The target is a YcaO domain-containing protein from Chromatiaceae, and the chain used here may be just one domain of it.

Target sequence: MTSELLLHFEESLDAETREDLIARLADQLGVSAETHQSEKPHLMFLPTDPERSPPHRVLAAVREQGYHVRIVDL

The binder is an antibody Fv with this starting sequence: VH: QVQLVQSGAEVKKPGASVKVSCKAFGYTSTYNRVHWVRQAPGQGLEWVGWIRPSNGATKYAQKFQGRVTMTRDTSISTAYMELSRLRSDDTAVYYCARRGPAGGSSGFDVWGQGTMVTVSS VL: DIQMTQSPSSVSASVGDRVTIACRASQDIDIILNWYQQRPGKAPQLLIYAASNLQSGVPSRFSGSGSGTDFTLTINSLQPEDFATYYCQQYATYPVTFGGGTKLEIK

Predicted complex (target, then binder):
Amino acid sequence: MTSELLLHFEESLDAETREDLIARLADQLGVSAETHQSEKPHLMFLPTDPERSPPHRVLAAVREQGYHVRIVDL
Amino acid sequence: QVQLVQSGAEVKKPGASVKVSCKAFGYTSTYNRVHWVRQAPGQGLEWVGWIRPSNGATKYAQKFQGRVTMTRDTSISTAYMELSRLRSDDTAVYYCARRGPAGGSSGFDVWGQGTMVTVSS
Amino acid sequence: DIQMTQSPSSVSASVGDRVTIACRASQDIDIILNWYQQRPGKAPQLLIYAASNLQSGVPSRFSGSGSGTDFTLTINSLQPEDFATYYCQQYATYPVTFGGGTKLEIK
């Protein structure tokens, strides 16, 4: 079952910053960098996978890069 | 003294290709993306895409996908944009530009002087 | 794609005047907007980044404001060198898009 994680960032994310973050997460978690883009500057959709990229690992990886994020229920 | 210096003007026939160069001076970072923006005579600005010189990664505006190729040669601090299957509406000045350093300006803070590409039969 | 609409398309003003230029985004881009100045025959130059931050070396008579969809560039006490075309630019989503430009002419 494919799942998506919605994150809210305190920081305002531009397109270049989102691309860099996705690339780092893909490298770090070994998952596809493909996700649908949120058009909202403080929101980002990321794919999640129970084995490779469960929500807690995604969240930790994003926070490790210095972002202030929380999970938003869809 | 940060500069981007572009290759000279080009005149091409429809169906040909053009390759424009953009050489960087006064900085050594290969992590700054090099963006390409064009401006048709008397018109506004249109984003073409970018290349990251450190790893060669690219992103192109959908309108140019399949006709544009961006490359780099880091040994001479130069980025290239090649546009193929030229048409008359590709006539424009082509600029290269960089985004400012991390933690600073988020705009295009350095621009090349522009390269006029004229496509006419 | 995010469309950026500038108004007016041109404005005539005198040295010393205060001029405002508007830019509207077709959707919320928060503060992810830049302003550029382009003099005839020259490349654009960055004036304002992230809606309101003055680029290094830009005179303090330039200022930017706004968030969401509505943005303003203000030039206080217009100088002869300010007669140029001004562009806004969003960089919140790809493709990066620019406004159509506002030409500022001497009256």
């Amino acid at each position: 079952m494919t799942s998506e994680l919605l994150l809210h960032f305190e920081e305002s994310l531009d397109a270049e910053t989102r691309e860099d973050l996705i690339a780092r997460l893909a490298d770090q978690l070994g998952v596809s960098a493909e996700t649908h883009q949120s058009e909202k500057p403080h929101l980002m959709f990321l794919p999640t996978d129970p084995e490779r990229s469960p929500p807690h690992r995604v969240l930790a990886a994003v926070r490790e890069q210095g972002y202030h994020v929380r999970i938003v229920d869809l | 003294q940060v500069q981007l210096v572009q290759s000279g003007a080009e005149v091409k026939k429809p169906g040909a290709s053009v390759k424009v160069s953009c050489k960087a001076f006064g900085y050594t970072s290969t992590y700054n993306r090099v963006h390409w923006v064009r401006q048709a005579p008397g018109q506004g600005l249109e984003w073409v895409g970018w290349i990251r010189p450190s790893n060669g990664a690219t992103k192109y505006a959908q309108k140019f996908q399949g006709r544009v190729t961006m490359t780099r040669d880091t040994s001479i601090s130069t980025a290239y944009m090649e546009l193929s299957r030229l048409r008359s509406d590709d006539t424009a000045v082509y600029y290269c530009a960089r985004r400012g350093p991390a933690g600073g300006s988020s705009g295009f803070d350095v621009w090349g002087q522009g390269t006029m590409v004229t496509v006419s039969s | 794609d995010i469309q950026m609409t500038q108004s007016p398309s041109s404005v005539s003003a005198s040295v010393g005047d205060r001029v405002t230029i508007a830019c509207r985004a077709s959707q919320d881009i928060d503060i992810i907007l830049n302003w550029y100045q382009q003099r005839p025959g020259k490349a654009p130059q960055l004036l304002i980044y992230a809606a309101s931050n003055l680029q290094s070396g830009v005179p303090s008579r330039f200022s930017g404001s706004g968030s969401g969809t509505d943005f303003t560039l203000t030039i206080n006490s217009l100088q002869p060198e300010d007669f140029a075309t001004y562009y806004c630019q969003q960089y919140a989503t790809y493709p990066v898009t620019f406004g159509g430009g506002t030409k500022l002419e001497i009256k």

The site centres on a helical stretch that presents Ala15, Glu16, Thr17, Glu19, Asp20, Ala23 and Arg24. It also takes in the preceding loop, from Glu11 to Asp14, and the loop residues Pro41, His42 and Tyr67. Target residues carry no prefix, while H: and L: mark the binder's heavy and light chains. Numbering runs sequentially along each chain and follows no antibody scheme. Nothing here comes from experiment: structures and binding effects alike are computational predictions.

What happens when H:Y31F takes the hydroxyl off a tyrosine in CDR-H1?

The mutation is predicted to be helpful, and this mutant becomes the current lead. Neither H:Tyr31 nor H:Phe31 makes a lasting contact with the target at this stage. The ring is now more hydrophobic, but the contacts do not explain the gain.

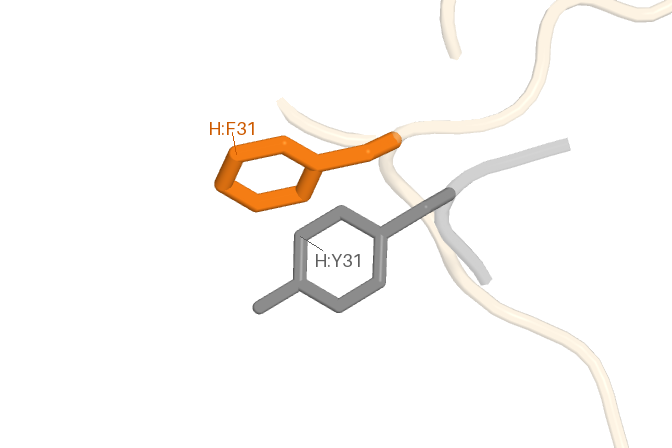
H:Y31F is shown with the old side chain in gray and the new one in orange; target residues are blue in close-ups, though none is near enough to appear here. Only one of the repeated predictions is pictured each time, with dashes for its possible hydrogen bonds; the text follows the consensus of the predictions, so the two can differ.

How does the design respond to L:Y91A, which cuts an aromatic side chain in CDR-L3 back to a methyl group?

The modelled interface improves, and the mutation is carried forward. L:Tyr91 rests against Asp14 and makes a backbone-to-backbone hydrogen bond with Ala15. Alanine gives up the packing but keeps that bond, although neighbouring L:Ala92 loses its own bond to Ala15.

Meanwhile CDR-H3 gains contacts: the backbone of H:Gly104 hydrogen-bonds to Thr17 and to the backbone of Asp14, and H:Ser105 settles against Asp14. Removing the ring probably makes room for the heavy-chain loop to reach the start of the helix.

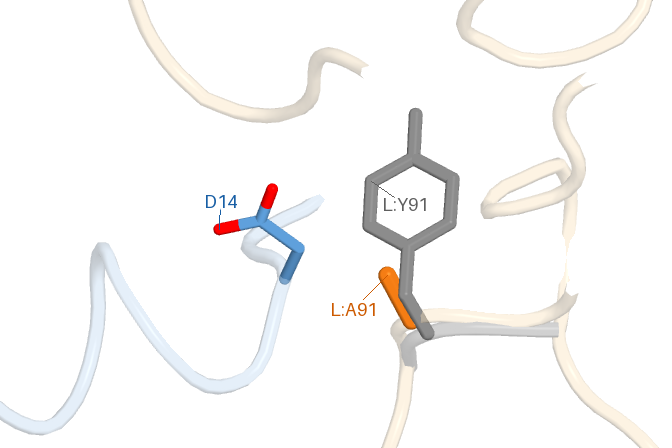
L:Y91A is shown beside the target's Asp14.

What follows from H:R33L, which exchanges a positive charge in CDR-H1 for a hydrophobic side chain?

This change is predicted to be helpful, so it joins the current lead. H:Arg33 lies against Glu16 and forms salt bridges with Glu16, Glu19 and Asp20, whereas leucine keeps only the packing. Around it, H:Phe31 now meets Ala23, H:Trp50 rests on Glu19, and H:Arg52 hydrogen-bonds to the backbone of Glu19. The bond from L:Asp30 to His42 is lost.

A plausible reading is that the shorter side chain lets its neighbours close in on the helix. Salt bridges also carry a cost in stripping water from charged groups, so they may be worth less than they appear.

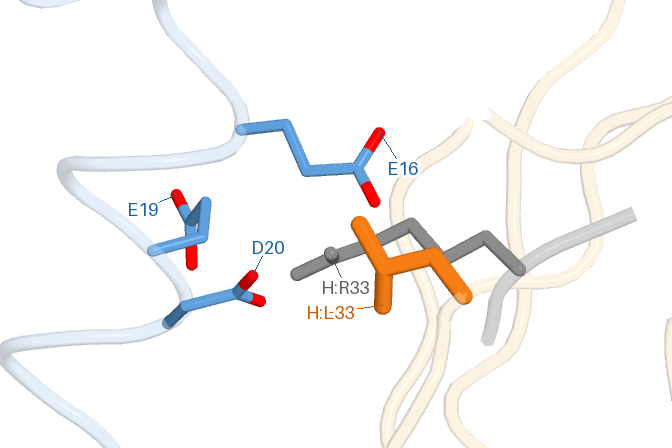
H:R33L is shown with Glu16, Glu19 and Asp20 of the target.

What does H:R52K do by swapping one basic residue for another in CDR-H2?

The modelled interface deteriorates, and arginine stays. H:Arg52 combines a salt bridge to Asp20 with its hydrogen bond to the Glu19 backbone. Lysine only grazes Asp20 and Ala23, and H:Phe31 loses its contact with Ala23. A new bond from the L:Ala92 backbone to Arg18 does not make up the difference. Charge alone seems insufficient here, perhaps because it takes the broad guanidinium group to serve a carboxylate and a backbone carbonyl together.

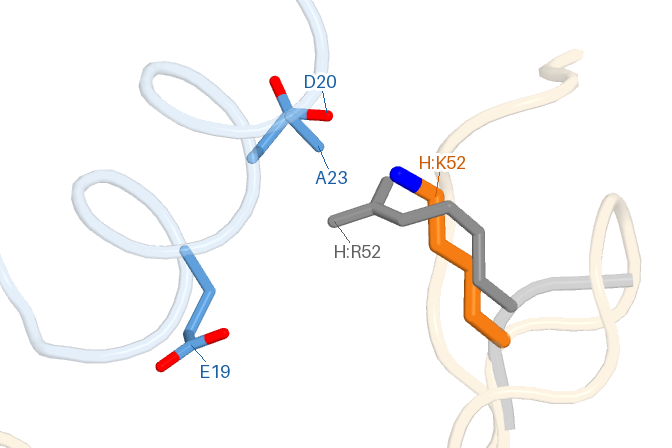
H:R52K appears with the target's Glu19, Asp20 and Ala23.

What comes of giving a CDR-H3 glycine a small, branched side chain with H:G104T?

The mutation is predicted to be harmless, but it brings no advantage and is not kept. Threonine preserves the backbone bonds to Asp14 and Thr17, adds a hydrogen bond to the Ser12 backbone, and nestles against Leu13 and Thr17. The light chain picks up contacts with Arg18, Pro41 and His42, while H:Arg99 stops packing against Asp14. The gains may be offset by that loss or by strain in the loop; additional contacts need not mean a better design.

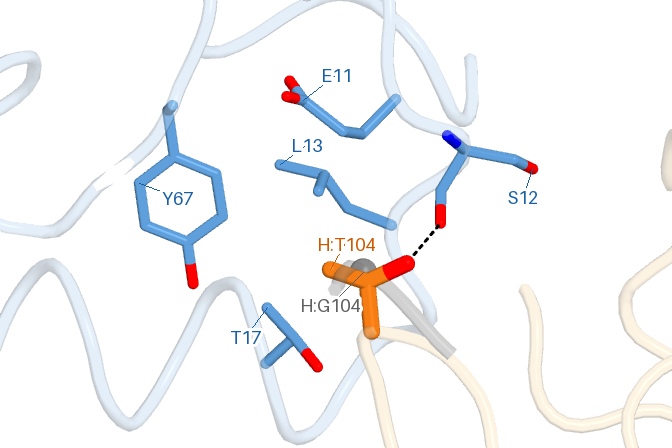
H:G104T is shown among the target's Glu11, Ser12, Leu13, Thr17 and Tyr67.

How does H:R99T fare, with a short, neutral residue replacing an arginine in CDR-H3?

It is predicted to be very harmful and is dropped. H:Arg99 lies along Asp14 and Glu16, forms a salt bridge with Asp14 and hydrogen-bonds to Thr17. Threonine offers only a hydrogen bond to Glu16, and H:Ser105 also comes away from Asp14. It probably lacks both the reach and the charge that this acidic patch calls for.

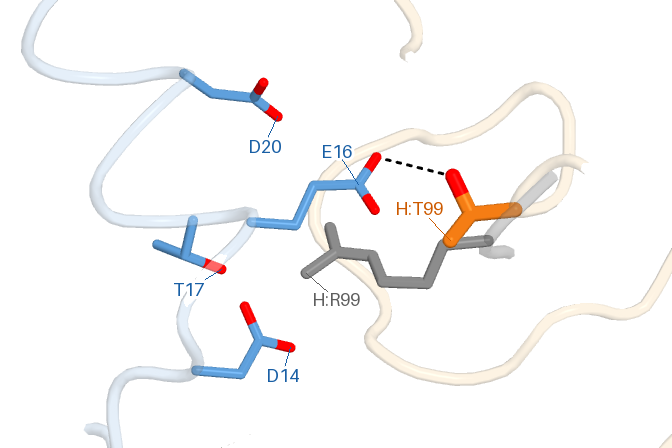
H:R99T is shown with Asp14, Glu16, Thr17 and Asp20 of the target.

What is the effect of H:K59H, which puts an imidazole ring in place of a lysine in CDR-H2?

The modelled interface deteriorates, so the current lead is unchanged. H:Lys59 forms a salt bridge with Glu19, whereas histidine finds no stable partner on the target. Being shorter and mostly uncharged at neutral pH, it is likely a poor match for that carboxylate. The bond between the L:Ala92 backbone and Arg18 appears again without rescuing the mutant.

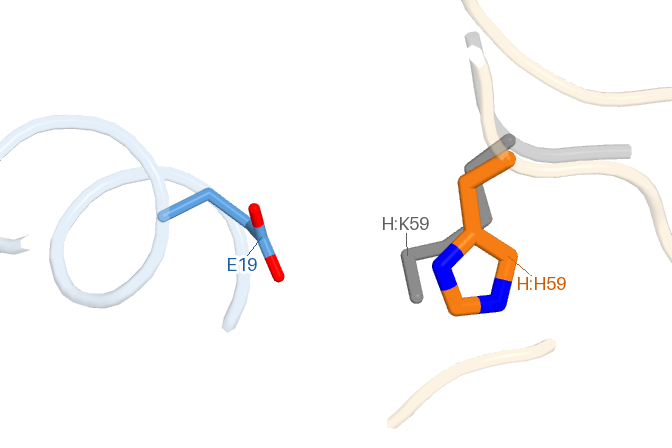
H:K59H appears alongside the target's Glu19.

What changes when L:I31V trims a carbon from a side chain in CDR-L1?

The modelled interface holds about level, and isoleucine is retained. L:Ile31 sits against Ser12, which valine only brushes. This contact with the target's loop appears to contribute little, since loosening it has no clear cost.

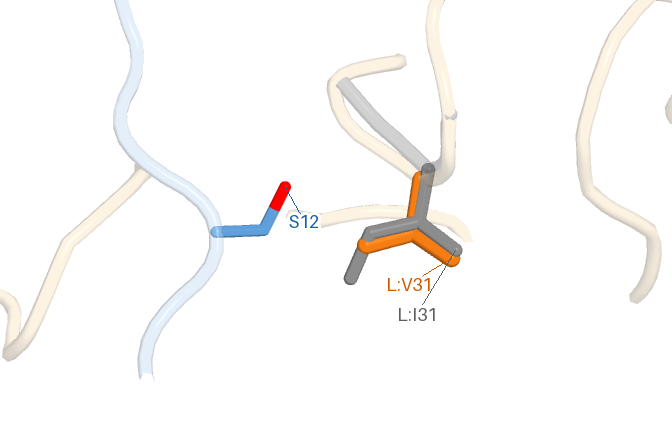
L:I31V is shown next to the target's Ser12.

How does the design take H:W50N, which turns a bulky aromatic residue in CDR-H2 into a small amide?

The exchange is predicted to be harmless, though it is not adopted. H:Trp50 presses against Glu19, and asparagine scarcely reaches it. However, H:Leu33 and H:Lys59 now pack against Glu19, and H:Arg52 against Asp20. These neighbours may be compensating for the missing ring.

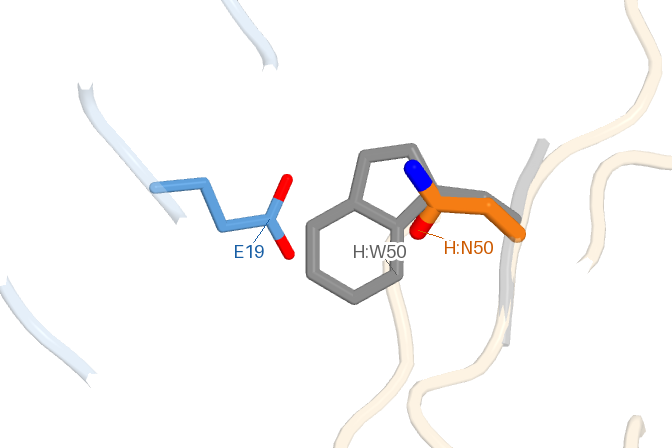
H:W50N is shown with the target's Glu19.

What results from placing histidine in CDR-H2 with H:R52H?

The predicted effect is harmful, and the current lead keeps its arginine. Both the salt bridge to Asp20 and the bond to the Glu19 backbone disappear, leaving histidine in faint contact with Ala23. H:Arg99 also loses its packing against Asp14. Together with the lysine mutant, this suggests that the position depends on arginine's particular combination of length, charge and hydrogen-bonding geometry.

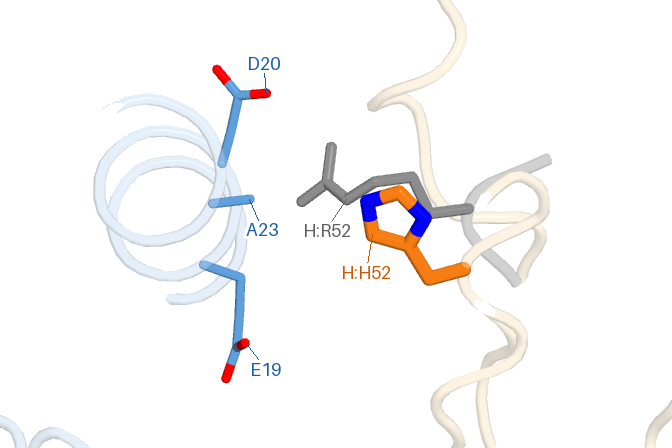
H:R52H is shown with Glu19, Asp20 and Ala23 of the target.

What happens when H:R99K replaces a guanidinium group in CDR-H3 with an amine?

This mutation is predicted to be harmless, and with no gain it is set aside. Like arginine, lysine forms a salt bridge with Asp14, lies against Glu16 and hydrogen-bonds to Thr17. The packing against Asp14 goes, while L:Tyr94 adds a bond to the Glu16 backbone. A long, positive side chain seems to be enough here, although the same substitution is unfavorable at H:Arg52.

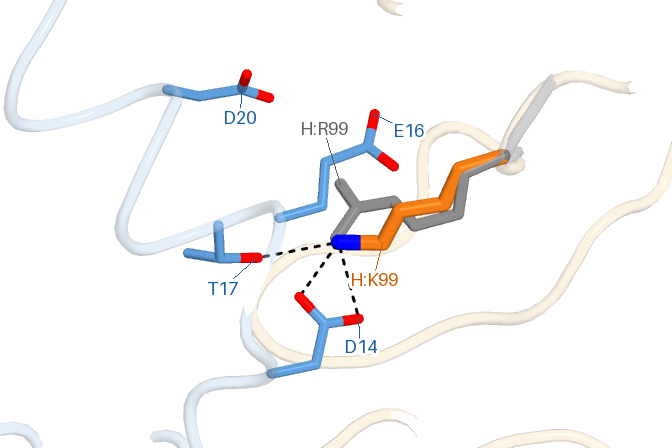
H:R99K appears with the target's Asp14, Glu16, Thr17 and Asp20.

What does H:F31Q do by trading the phenyl ring in CDR-H1 for a polar amide?

The modelled interface deteriorates, and phenylalanine stays. Although it had no lasting contact when introduced, H:Phe31 in the current lead lies against Asp20, Ala23 and Arg24. Glutamine holds on to none of them. Further away, H:Gly104 loses its bonds to Asp14 and Thr17, and H:Ser105 its packing against Asp14, while the light chain gains contacts with Pro41 and Arg18. The ring probably suits the alanine methyl and the carbon portions of the nearby side chains, and it may steady the heavy chain along the helix.

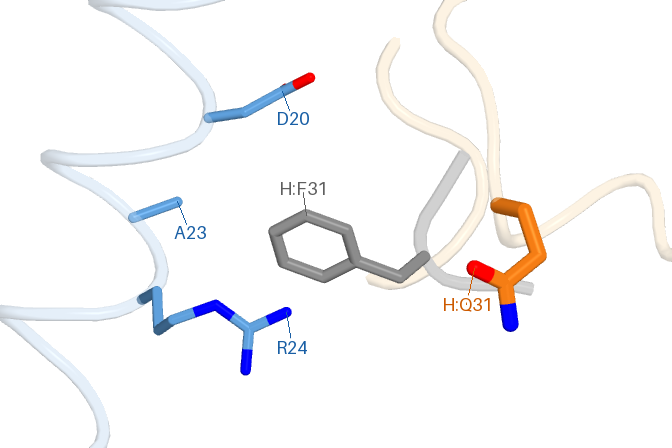
H:F31Q is shown with Asp20, Ala23 and Arg24 of the target.

How does H:W50Y fare, with one aromatic residue replacing another in CDR-H2?

The modelled interface is about as good as before, and the current lead stands. Tyrosine only skims Glu19, where tryptophan packs against it. Since asparagine is tolerated too, close packing from this position appears dispensable.

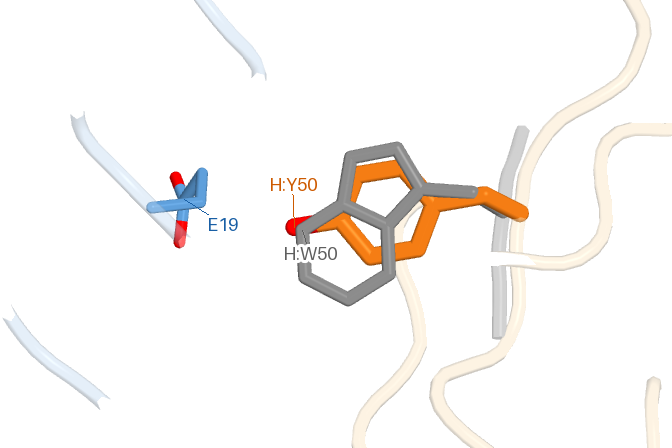
H:W50Y appears beside the target's Glu19.

What follows when L:Y94M puts a flexible thioether in place of a ring in CDR-L3?

The change is predicted to be harmless but is not carried forward. L:Tyr94 touches Ala15 and Glu19, and methionine keeps only the contact with Ala15. Nearby, the L:Ala92 backbone bonds to Arg18 and L:Thr93 meets Glu39, which may balance the loss.

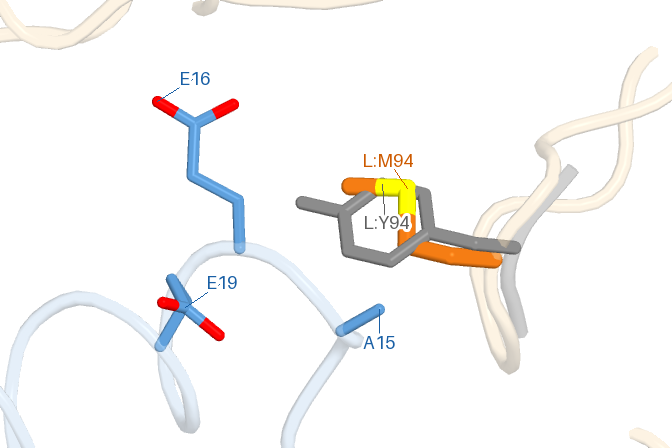
L:Y94M is shown with the target's Ala15, Glu16 and Glu19.

What is the effect of bringing an aromatic residue into CDR-H3 with H:R99Y?

The modelled interface deteriorates sharply, and the mutant is discarded. Arginine's contacts with Asp14, Glu16 and Thr17 vanish, and the binder adopts a different pose in which H:Tyr99 rests against Glu64. Bulk is apparently no substitute for charge. With lysine tolerated and both threonine and tyrosine costly, the likely requirement is a flexible, positive side chain that reaches Asp14.

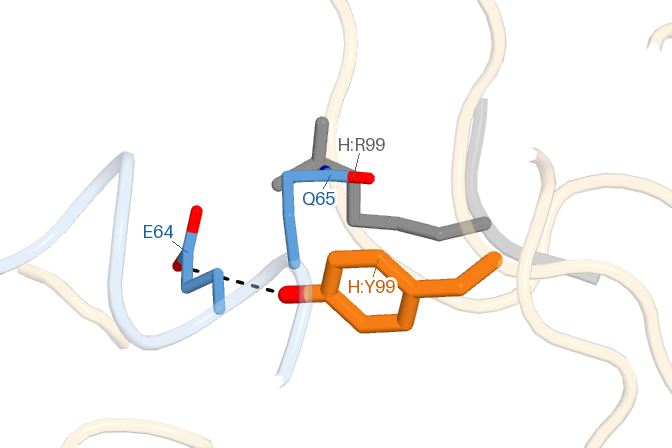
H:R99Y is shown with the target's Glu64 and Gln65, with the old binder laid onto the new pose.

What comes of removing a serine side chain from CDR-H3 with H:S106G?

The mutation is predicted to be harmless, and the current lead remains as it is. H:Ser106 hydrogen-bonds to Asp14 through its backbone, and glycine does the same. That probably explains why the side chain is not missed.

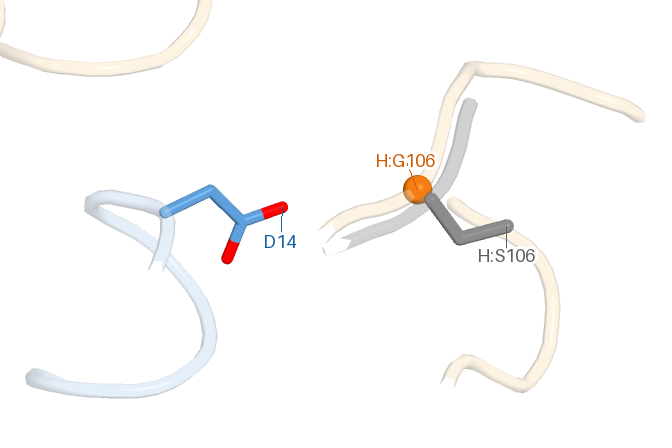
H:S106G is shown next to the target's Asp14.

The best design overall is H:Y31F + H:R33L + L:Y91A. It is predicted to be a large improvement on the starting antibody, and its interface is modelled with moderate confidence.

Its sequence is: VH: QVQLVQSGAEVKKPGASVKVSCKAFGYTSTFNLVHWVRQAPGQGLEWVGWIRPSNGATKYAQKFQGRVTMTRDTSISTAYMELSRLRSDDTAVYYCARRGPAGGSSGFDVWGQGTMVTVSS VL: DIQMTQSPSSVSASVGDRVTIACRASQDIDIILNWYQQRPGKAPQLLIYAASNLQSGVPSRFSGSGSGTDFTLTINSLQPEDFATYYCQQAATYPVTFGGGTKLEIK

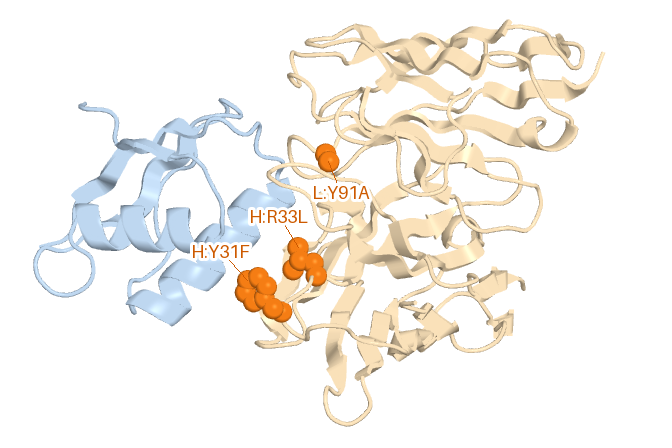
The whole final complex is shown with the target in pale blue, the binder in pale orange and the side chains of H:Y31F + H:R33L + L:Y91A as orange spheres.

Against this target, the predictions favor well-placed positive charges along the acidic site: arginine or lysine at H:99 for Asp14, arginine at H:52 for Asp20 and the Glu19 backbone, and lysine at H:59 for Glu19. They favor hydrophobic residues alongside, with phenylalanine at H:31 over Ala23 and leucine rather than arginine at H:33 against Glu16. Alanine is preferred to tyrosine at L:91, probably because it lets the CDR-H3 backbone reach Asp14 and Thr17. Positions H:50, H:104, H:106, L:31 and L:94 accept the substitutions tried, without benefit. The changes to avoid are lysine or histidine at H:52, histidine at H:59, glutamine at H:31 and, above all, loss of the long, positive side chain at H:99.